Designing a nanobody against ferredoxin

The target is ferredoxin: MAYKILHDRNACIGCGACVAACDKFWSLKNGKSSLKGAKKVGINFELEVEDLGCNKDAAEVCPVNCIHIIDMKTGKKII

The starting nanobody, numbered sequentially along its chain rather than by an antibody scheme, is: EVQLVESGGGLVQPGGSLRLSCAASGRIDSNYVMGWFRQAPGKGRELVASIVLRLDRTYYPDSVEGRFTISRDNAKRMVYLQMNSLRAEDTAVYYCAAFEVSRGTLLYEYWGQGTQVTVSS

A model of the two together, with the target as the first chain:
């Protein structure tokens, strides 16, 4: 898998921006964003993907910086 | 600085329609997420519509999808909420909000004063 997406759901304010940007991967559940198919790892929900798709847009529009993306080949934080 | 002023609230019968307006007094550009939230007495504030201006993409929760429509007029610095098929449970104070976001970081957060919508016979 090329990328890891991390979601700190506790920090999410439920503004719907990430779902608007990326409804393929994101939904709103119980007033907060939910990353489809993610597994809980510590405080984060994590998903590994081959292609980011719209997830970079989702992370960039999040007003509370609750979505992070790591390039798994380099280990570098994209966002 | 941006100031947001809502208008268009009022009393309406079940099944009726109402259009809320949100006037922005400052620059709103592509880095903004605009939203409508509502708060009924004794309840928390909940999202009813949002638009990501950079992407021209909208979101609605299931409770209002198909009934509410968010839209914008950039030239007039306006954001609207068209509410159709109104129900008693839509009774709330409706707030316009603007979030200026750069690369996932909130730069500024603005809220209007709210406008009351009452759906009652």

All structures and binding outcomes here are computed predictions, and none comes from an experiment.

Is the effect of p.Phe99Gly, in the nanobody's CDR3, on predicted affinity positive, negative, or null? Strongly negative. In the starting design, our first parent sequence, Phe99 only grazes the target's Ile13, Cys15 and Pro63, yet the glycine mutant has no reliable modelled binding position. Such light contact hardly explains the loss, so the ring may also support CDR3, which glycine would leave more flexible. Phe99 stays.

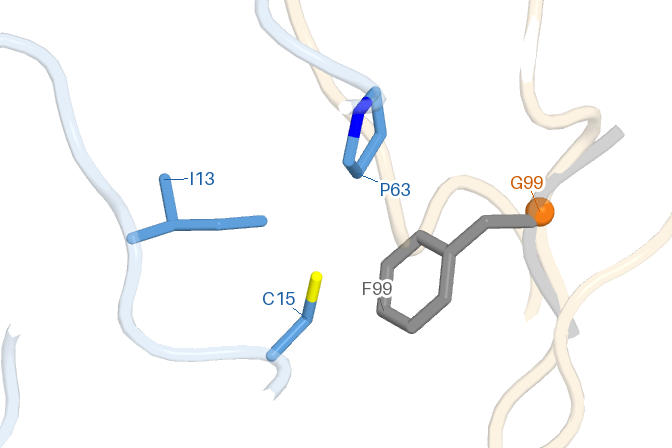
The p.Phe99Gly swap is overlaid on the parent's pose, with the old side chain gray, the new residue orange and the target's Ile13, Cys15 and Pro63 blue. Each close-up shows one of several predicted models, with close polar atoms joined by dashes; the discussion ignores those that don't recur across predictions.

How does the CDR2 mutant p.Tyr59Met stack up against the parent sequence on predicted binding? Ahead of it. Tyr59 rests against the target's Val19, Ala20 and Leu28, and methionine meets the same residues. The contacts alone do not explain the gain, but a flexible, nonpolar chain may settle onto this hydrophobic patch more comfortably than a rigid ring. This mutant becomes the parent sequence.

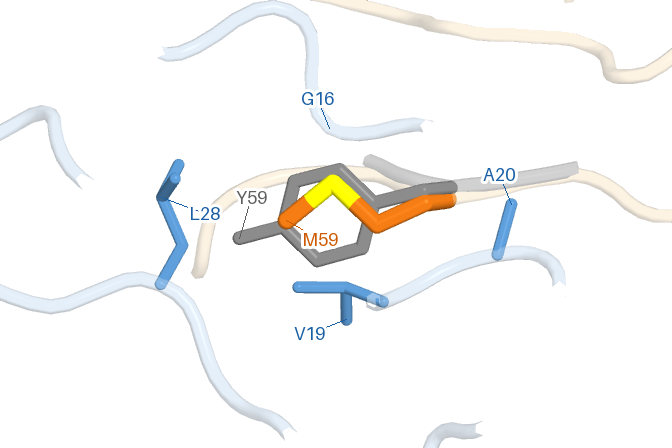
The p.Tyr59Met swap is shown beside the target's Gly16, Val19, Ala20 and Leu28.

Would p.Arg57Lys, also in CDR2, bind more weakly than the parent sequence, or more strongly? Probably neither, as the two are predicted to be roughly equal. Arg57 lies against the target's Ala20, donates a hydrogen bond to its backbone and forms a salt bridge with Asp23. Lysine makes neither polar link, but rests on Ala20 and Ala21. A long, positively charged side chain seems to be enough here, even without those particular bonds. The parent keeps arginine.

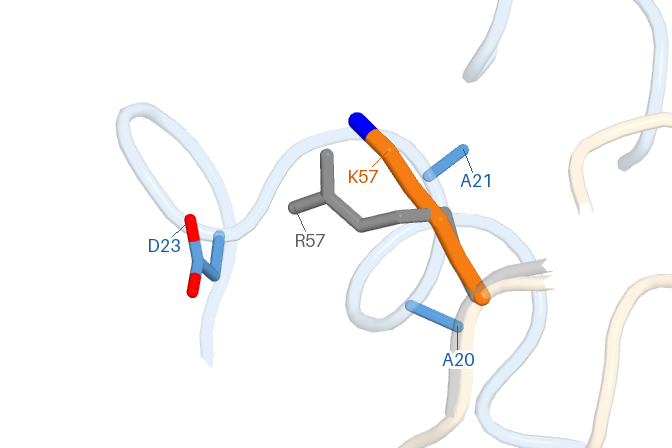
The p.Arg57Lys swap is shown with the target's Ala20, Ala21 and Asp23.

Does p.Val52Glu in CDR2 raise predicted affinity, lower it, or leave it alone? It lowers it sharply. Val52 sits against the target's Ala17 and Val61, whereas the glutamate mutant yields no trustworthy complex. A likely reason is that a carboxylate pressed between nonpolar side chains gives up its water and finds no partner in return. The swap is dropped.

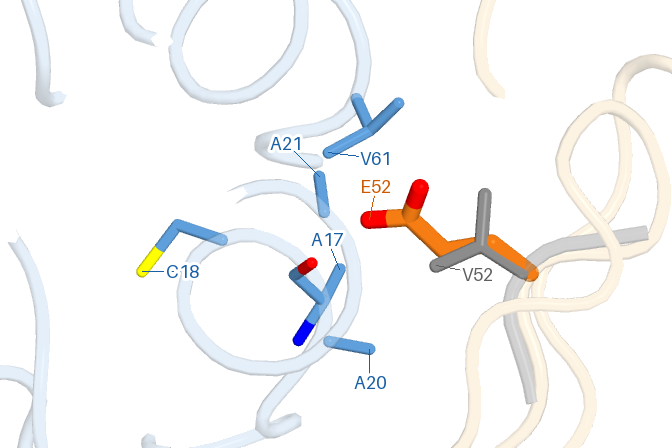
The p.Val52Glu swap is overlaid on the parent's pose near the target's Ala17, Ala20, Ala21 and Val61.

Where does p.Arg57Glu stand relative to the parent sequence on predicted binding? Far behind it. Arginine's links to the target's Ala20 and Asp23 give way to a mutant that cannot be placed with confidence. Lysine preserved the positive charge, while glutamate reverses it next to an aspartate, so repulsion is a plausible cause. Arg57 remains.

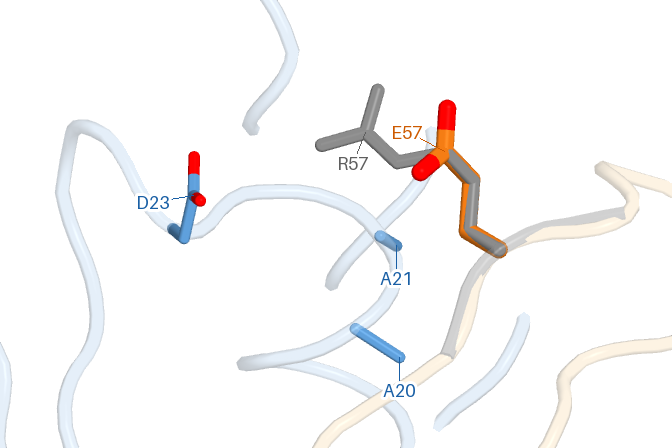
The p.Arg57Glu swap appears alongside the target's Ala20, Ala21 and Asp23.

Would p.Met59Ile be expected to bind more weakly or more strongly than the parent sequence? More weakly, most likely. Met59 covers the target's Val19, Ala20 and Leu28, but isoleucine reaches only Gly16 and Val19. Elsewhere, the nanobody's Phe37 and Leu47 pick up contacts with Cys15 and Gly14 respectively, while its Arg54 loses salt bridges to the target's Asp57 and Glu60, and its Leu55 leaves Asp57. The shorter, branched side chain appears to shift how the nanobody sits, which suggests that being hydrophobic is not enough here. Methionine is retained.

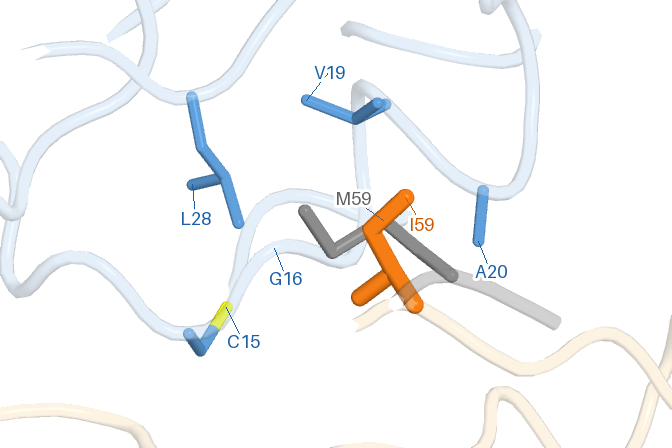
The p.Met59Ile swap is shown among the target's Cys15, Gly16, Val19, Ala20 and Leu28.

Is the computed effect of p.Arg103His, in CDR3, positive, negative, or null? Essentially null. Arginine only brushes the target's Glu60 and Ile79, and histidine does the same. A charge near an acidic residue evidently need not count for much when the two scarcely meet. The parent sequence is unchanged.

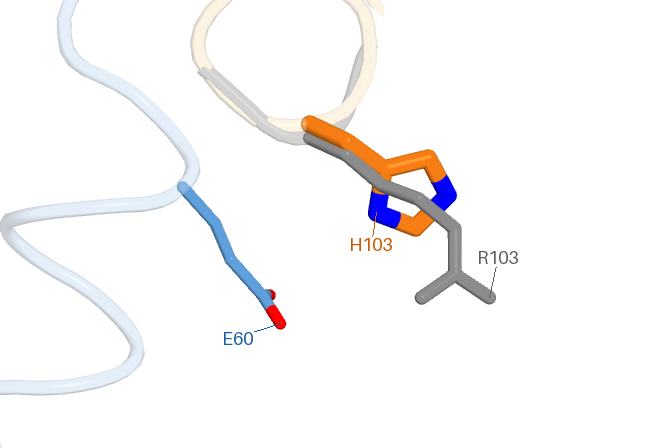
The p.Arg103His swap is shown near the target's Glu60.

How does the CDR2 mutant p.Leu55Met compare with the parent sequence on predicted binding? It is roughly level. Leucine and methionine both lean on the target's Ala21 and Asp57. They are nonpolar and similar in volume, and this spot seems indifferent to their difference in shape. Leu55 is kept.

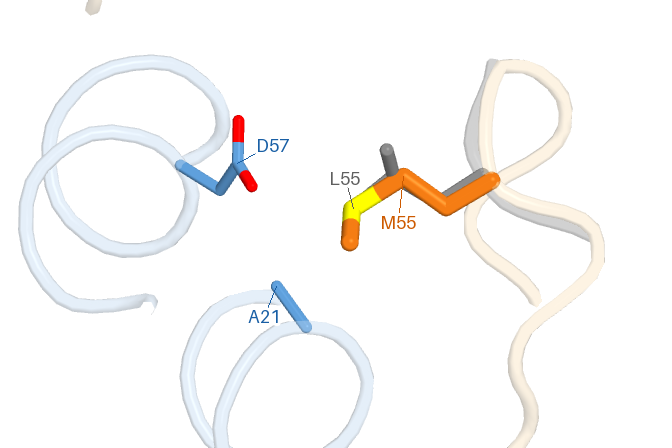
The p.Leu55Met swap is shown against the target's Ala21 and Asp57.

Would p.Arg57His hold the target less tightly than the parent sequence, or more tightly? Less tightly, by prediction. Histidine preserves both the contact with the target's Ala20 and the hydrogen bond to its backbone, but loses the salt bridge to Asp23. Lysine lacked that bridge too and held level, so the likelier shortfall is that histidine is shorter and mostly uncharged at neutral pH. The mutant is set aside.

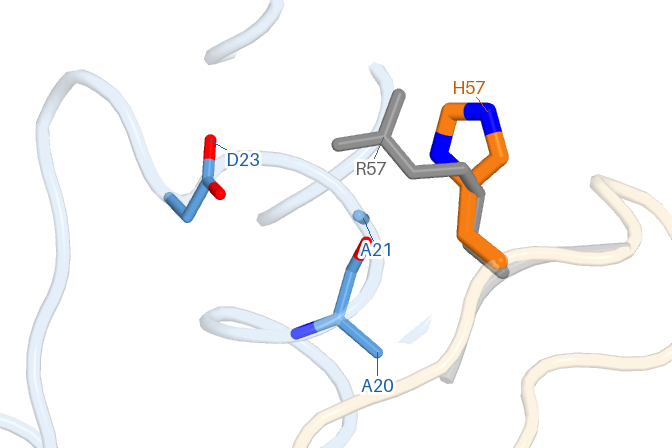
The p.Arg57His swap is drawn with the target's Ala20, Ala21 and Asp23.

Does p.Arg57Trp help predicted affinity, hurt it, or make no difference? It hurts it greatly. Where arginine engages the target's Ala20 and Asp23, tryptophan leaves the nanobody without a dependable binding position. Its broad, rigid ring carries no charge and may be hard to accommodate where a slender chain lay. The parent again keeps Arg57.

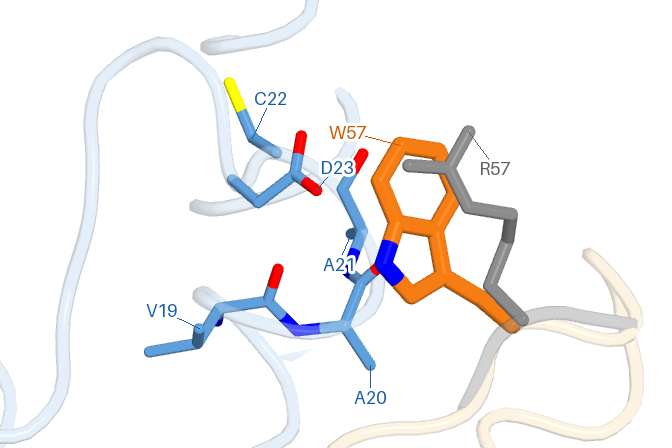
The p.Arg57Trp swap is overlaid on the parent's pose beside the target's stretch from Val19 to Asp23.

How does p.Ser102Pro, in CDR3, stack up against the parent sequence on predicted binding? Far ahead of it. Ser102 has no lasting contact with the target, whereas proline rests on the target's Pro63. The nanobody also gains contacts from Leu47 to Leu28, from Phe99 to Cys15 and from Leu107 to Pro63. In exchange, its Val101 leaves Pro63, and the salt bridges from its Arg54 to the target's Asp57 and from its Arg57 to Asp23 disappear. Proline restricts the backbone, so it may hold CDR3 in a shape that improves nonpolar packing enough to outweigh those losses. This mutant, carrying Met59 and Pro102, becomes the parent sequence.

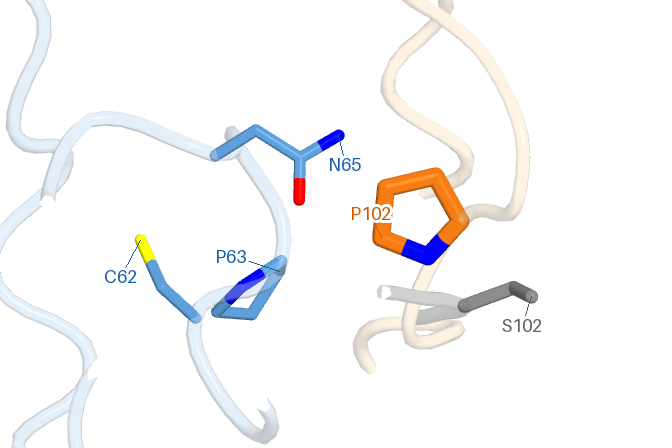
The p.Ser102Pro swap is shown near the target's Cys62, Pro63 and Asn65, with the earlier nanobody overlaid on the mutant's pose.

Would the CDR3 mutant p.Gly104Lys bind more weakly or more strongly than this parent sequence? Probably neither, since the predictions are about equal. The backbone of Gly104 hydrogen-bonds to the target's Asn65, while lysine finds no consistent partner. The nanobody's Leu107 lets go of the target's Pro63 and Val64, but Tyr108 takes up both and Val101 regains Pro63. The loop seems able to cover the same surface with different residues. Gly104 stays.

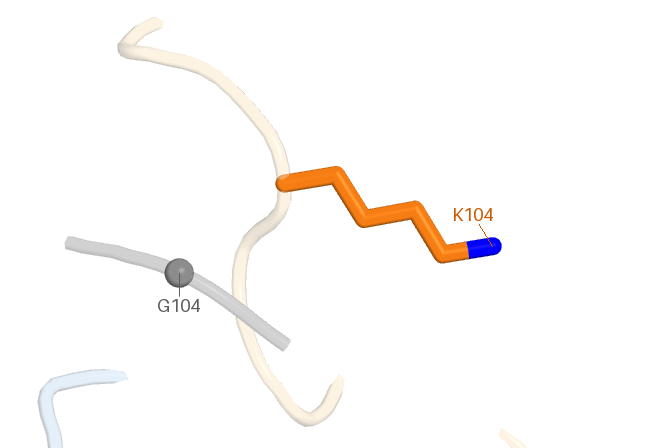
The p.Gly104Lys swap is shown with the parent overlaid on the mutant's pose and no target residue near enough to draw.

Is the effect of p.Val52Thr on computed affinity positive, negative, or null? Negative. Valine packs against the target's Ala17 and Val61, but threonine makes only glancing contact with Ala20 and Val61, and the nanobody's Arg57 loses its hydrogen bond to the Ala20 backbone. Threonine has nearly valine's shape, with a hydroxyl in place of a methyl group, so this site probably dislikes even modest polarity. The swap is not carried forward.

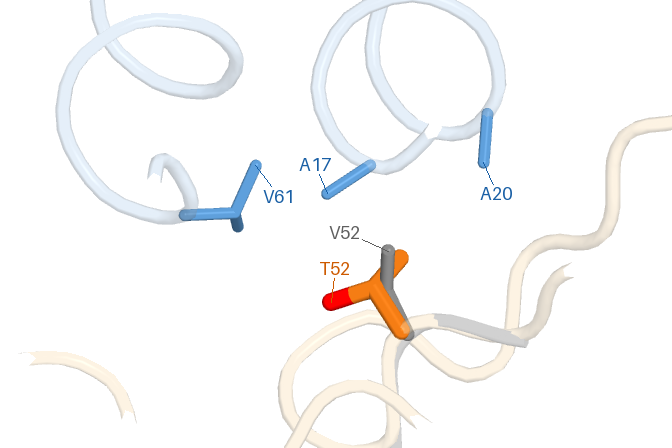
The p.Val52Thr swap is shown with the target's Ala17, Ala20 and Val61.

How does p.Leu107Ser in CDR3 fare against the parent sequence on predicted binding? It is roughly level. Leucine lies across the target's Ile13, Pro63 and Val64, while the small, polar serine just skims Pro63. The contacts do not explain why giving up this packing costs so little, and they caution against assuming that every contact matters. The parent retains leucine.

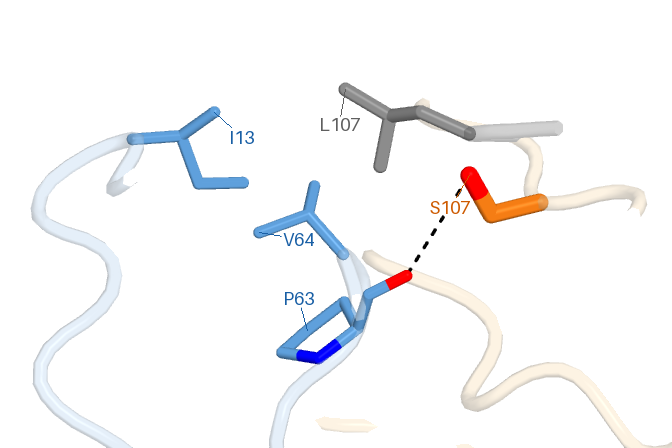
The p.Leu107Ser swap is shown beside the target's Ile13, Pro63 and Val64.

Would p.Val52Pro be a weaker or a stronger binder than the parent sequence? Weaker, according to the prediction. Proline keeps valine's contacts with the target's Ala17 and Val61 and adds Ala20. The nanobody's Arg57 regains its salt bridge to Asp23, though it no longer packs against Ala20. Nothing in this exchange clearly accounts for the decline, but proline's ring and missing backbone NH may strain this part of CDR2. Val52 remains.

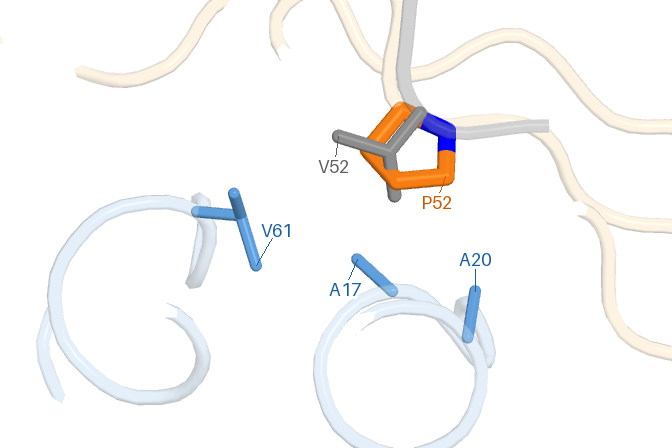
The p.Val52Pro swap appears among the target's Ala17, Ala20 and Val61.

Does p.Val101Ile, in CDR3, move predicted affinity up, down, or not at all? Hardly at all. Both side chains rest on the target's Val61, so the extra carbon finds no new partner. The nanobody's Arg54 loses its salt bridge to the target's Glu60 with no evident net cost. Valine is kept.

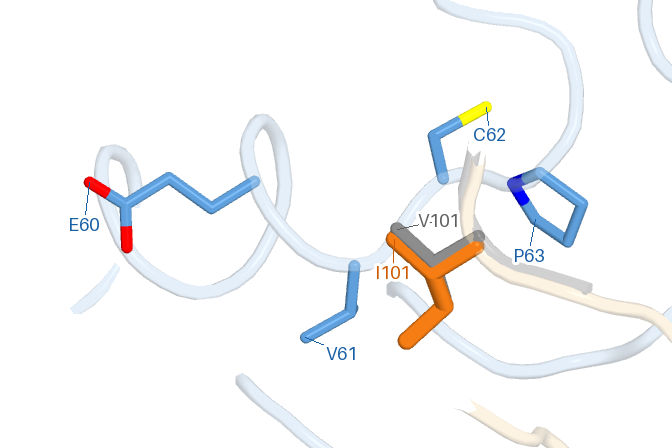
The p.Val101Ile swap is shown near the target's Glu60, Val61, Cys62 and Pro63.

Where does p.Arg57Leu stand against the parent sequence on predicted binding? Far behind it. Leucine still touches the target's Ala20 but cannot make arginine's hydrogen bond to that backbone, and the nanobody's Leu55 loses contact with Ala21. This parent already lacks the salt bridge to Asp23, so its loss cannot be the cause. Taken with the other swaps here, the result points to a need for a long, positively charged side chain, perhaps attracted to the nearby acidic surface even without a fixed pairing. Arg57 stays.

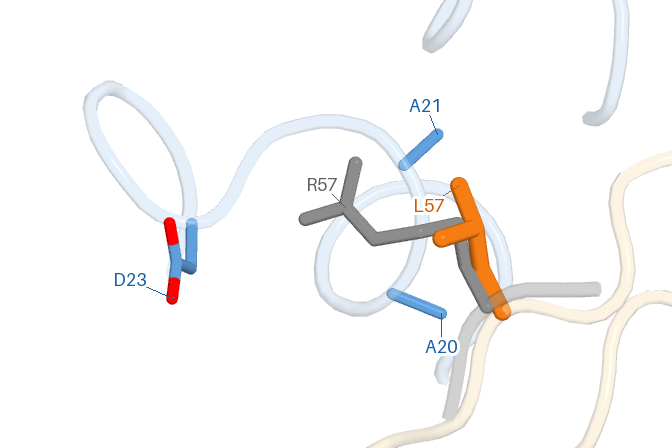
The p.Arg57Leu swap is shown next to the target's Ala20, Ala21 and Asp23.

Would p.Leu107Arg bind more weakly than the parent sequence, or more strongly? Probably neither, as the modelled binding is much the same. Arginine gives up leucine's contacts with the target's Ile13 and Pro63, but stays against Val64 and adds a hydrogen bond to its backbone. Since serine also held level, a tolerant position is a simpler explanation than an exact trade of packing for hydrogen bonding. The parent sequence stands.

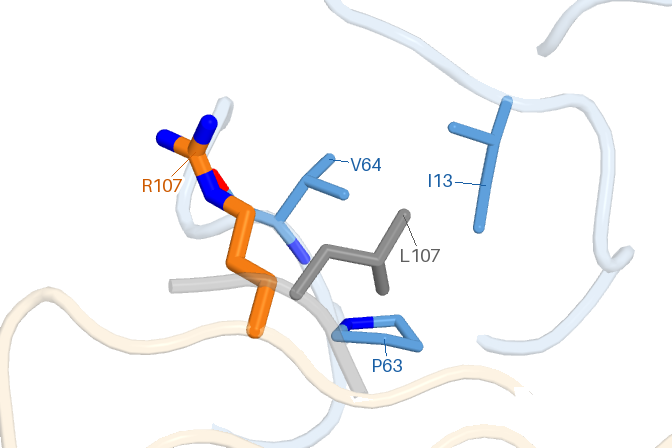
The p.Leu107Arg swap is drawn with the target's Ile13, Pro63 and Val64.

The best design overall carries p.Tyr59Met and p.Ser102Pro. It is predicted to bind far better than the starting nanobody, through a confidently modelled interface, and its sequence is: EVQLVESGGGLVQPGGSLRLSCAASGRIDSNYVMGWFRQAPGKGRELVASIVLRLDRTMYPDSVEGRFTISRDNAKRMVYLQMNSLRAEDTAVYYCAAFEVPRGTLLYEYWGQGTQVTVSS

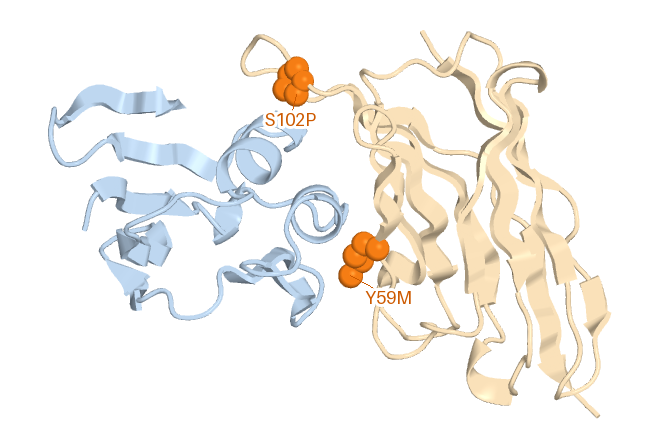
The whole final complex is shown with ferredoxin pale blue, the nanobody pale orange and the side chains that differ from the start as orange spheres.

What, then, does this ferredoxin want from a binder? The predictions favor well-fitted nonpolar contact over two neighboring areas. The first, the target's stretch from Cys15 to Ala21 together with Leu28 and Val61, is met mainly by CDR2. Valine is preferred at nanobody position 52, against Ala17 and Val61, and methionine at 59, across Val19, Ala20 and Leu28. Position 57 calls for a long, positively charged side chain, arginine or lysine, while 55 accepts leucine or methionine. The nanobody's Val33, Leu47 and Ser50 also contribute contacts, the last through a hydrogen bond to the Cys15 backbone, though none was varied.

The second area, around the target's Pro63 and Ile13, is met by CDR3, where the predictions favor keeping phenylalanine at 99 and placing proline at 102. Position 101 takes valine or isoleucine, and positions 103, 104 and 107 tolerate the swaps tried without gaining from them.

The predictions argue against glycine at 99, a polar residue, an acidic residue or proline at 52, isoleucine at 59, and an acidic or uncharged replacement at 57. Individual salt bridges appear negotiable, and the computed gains come from changes at the target's nonpolar surfaces.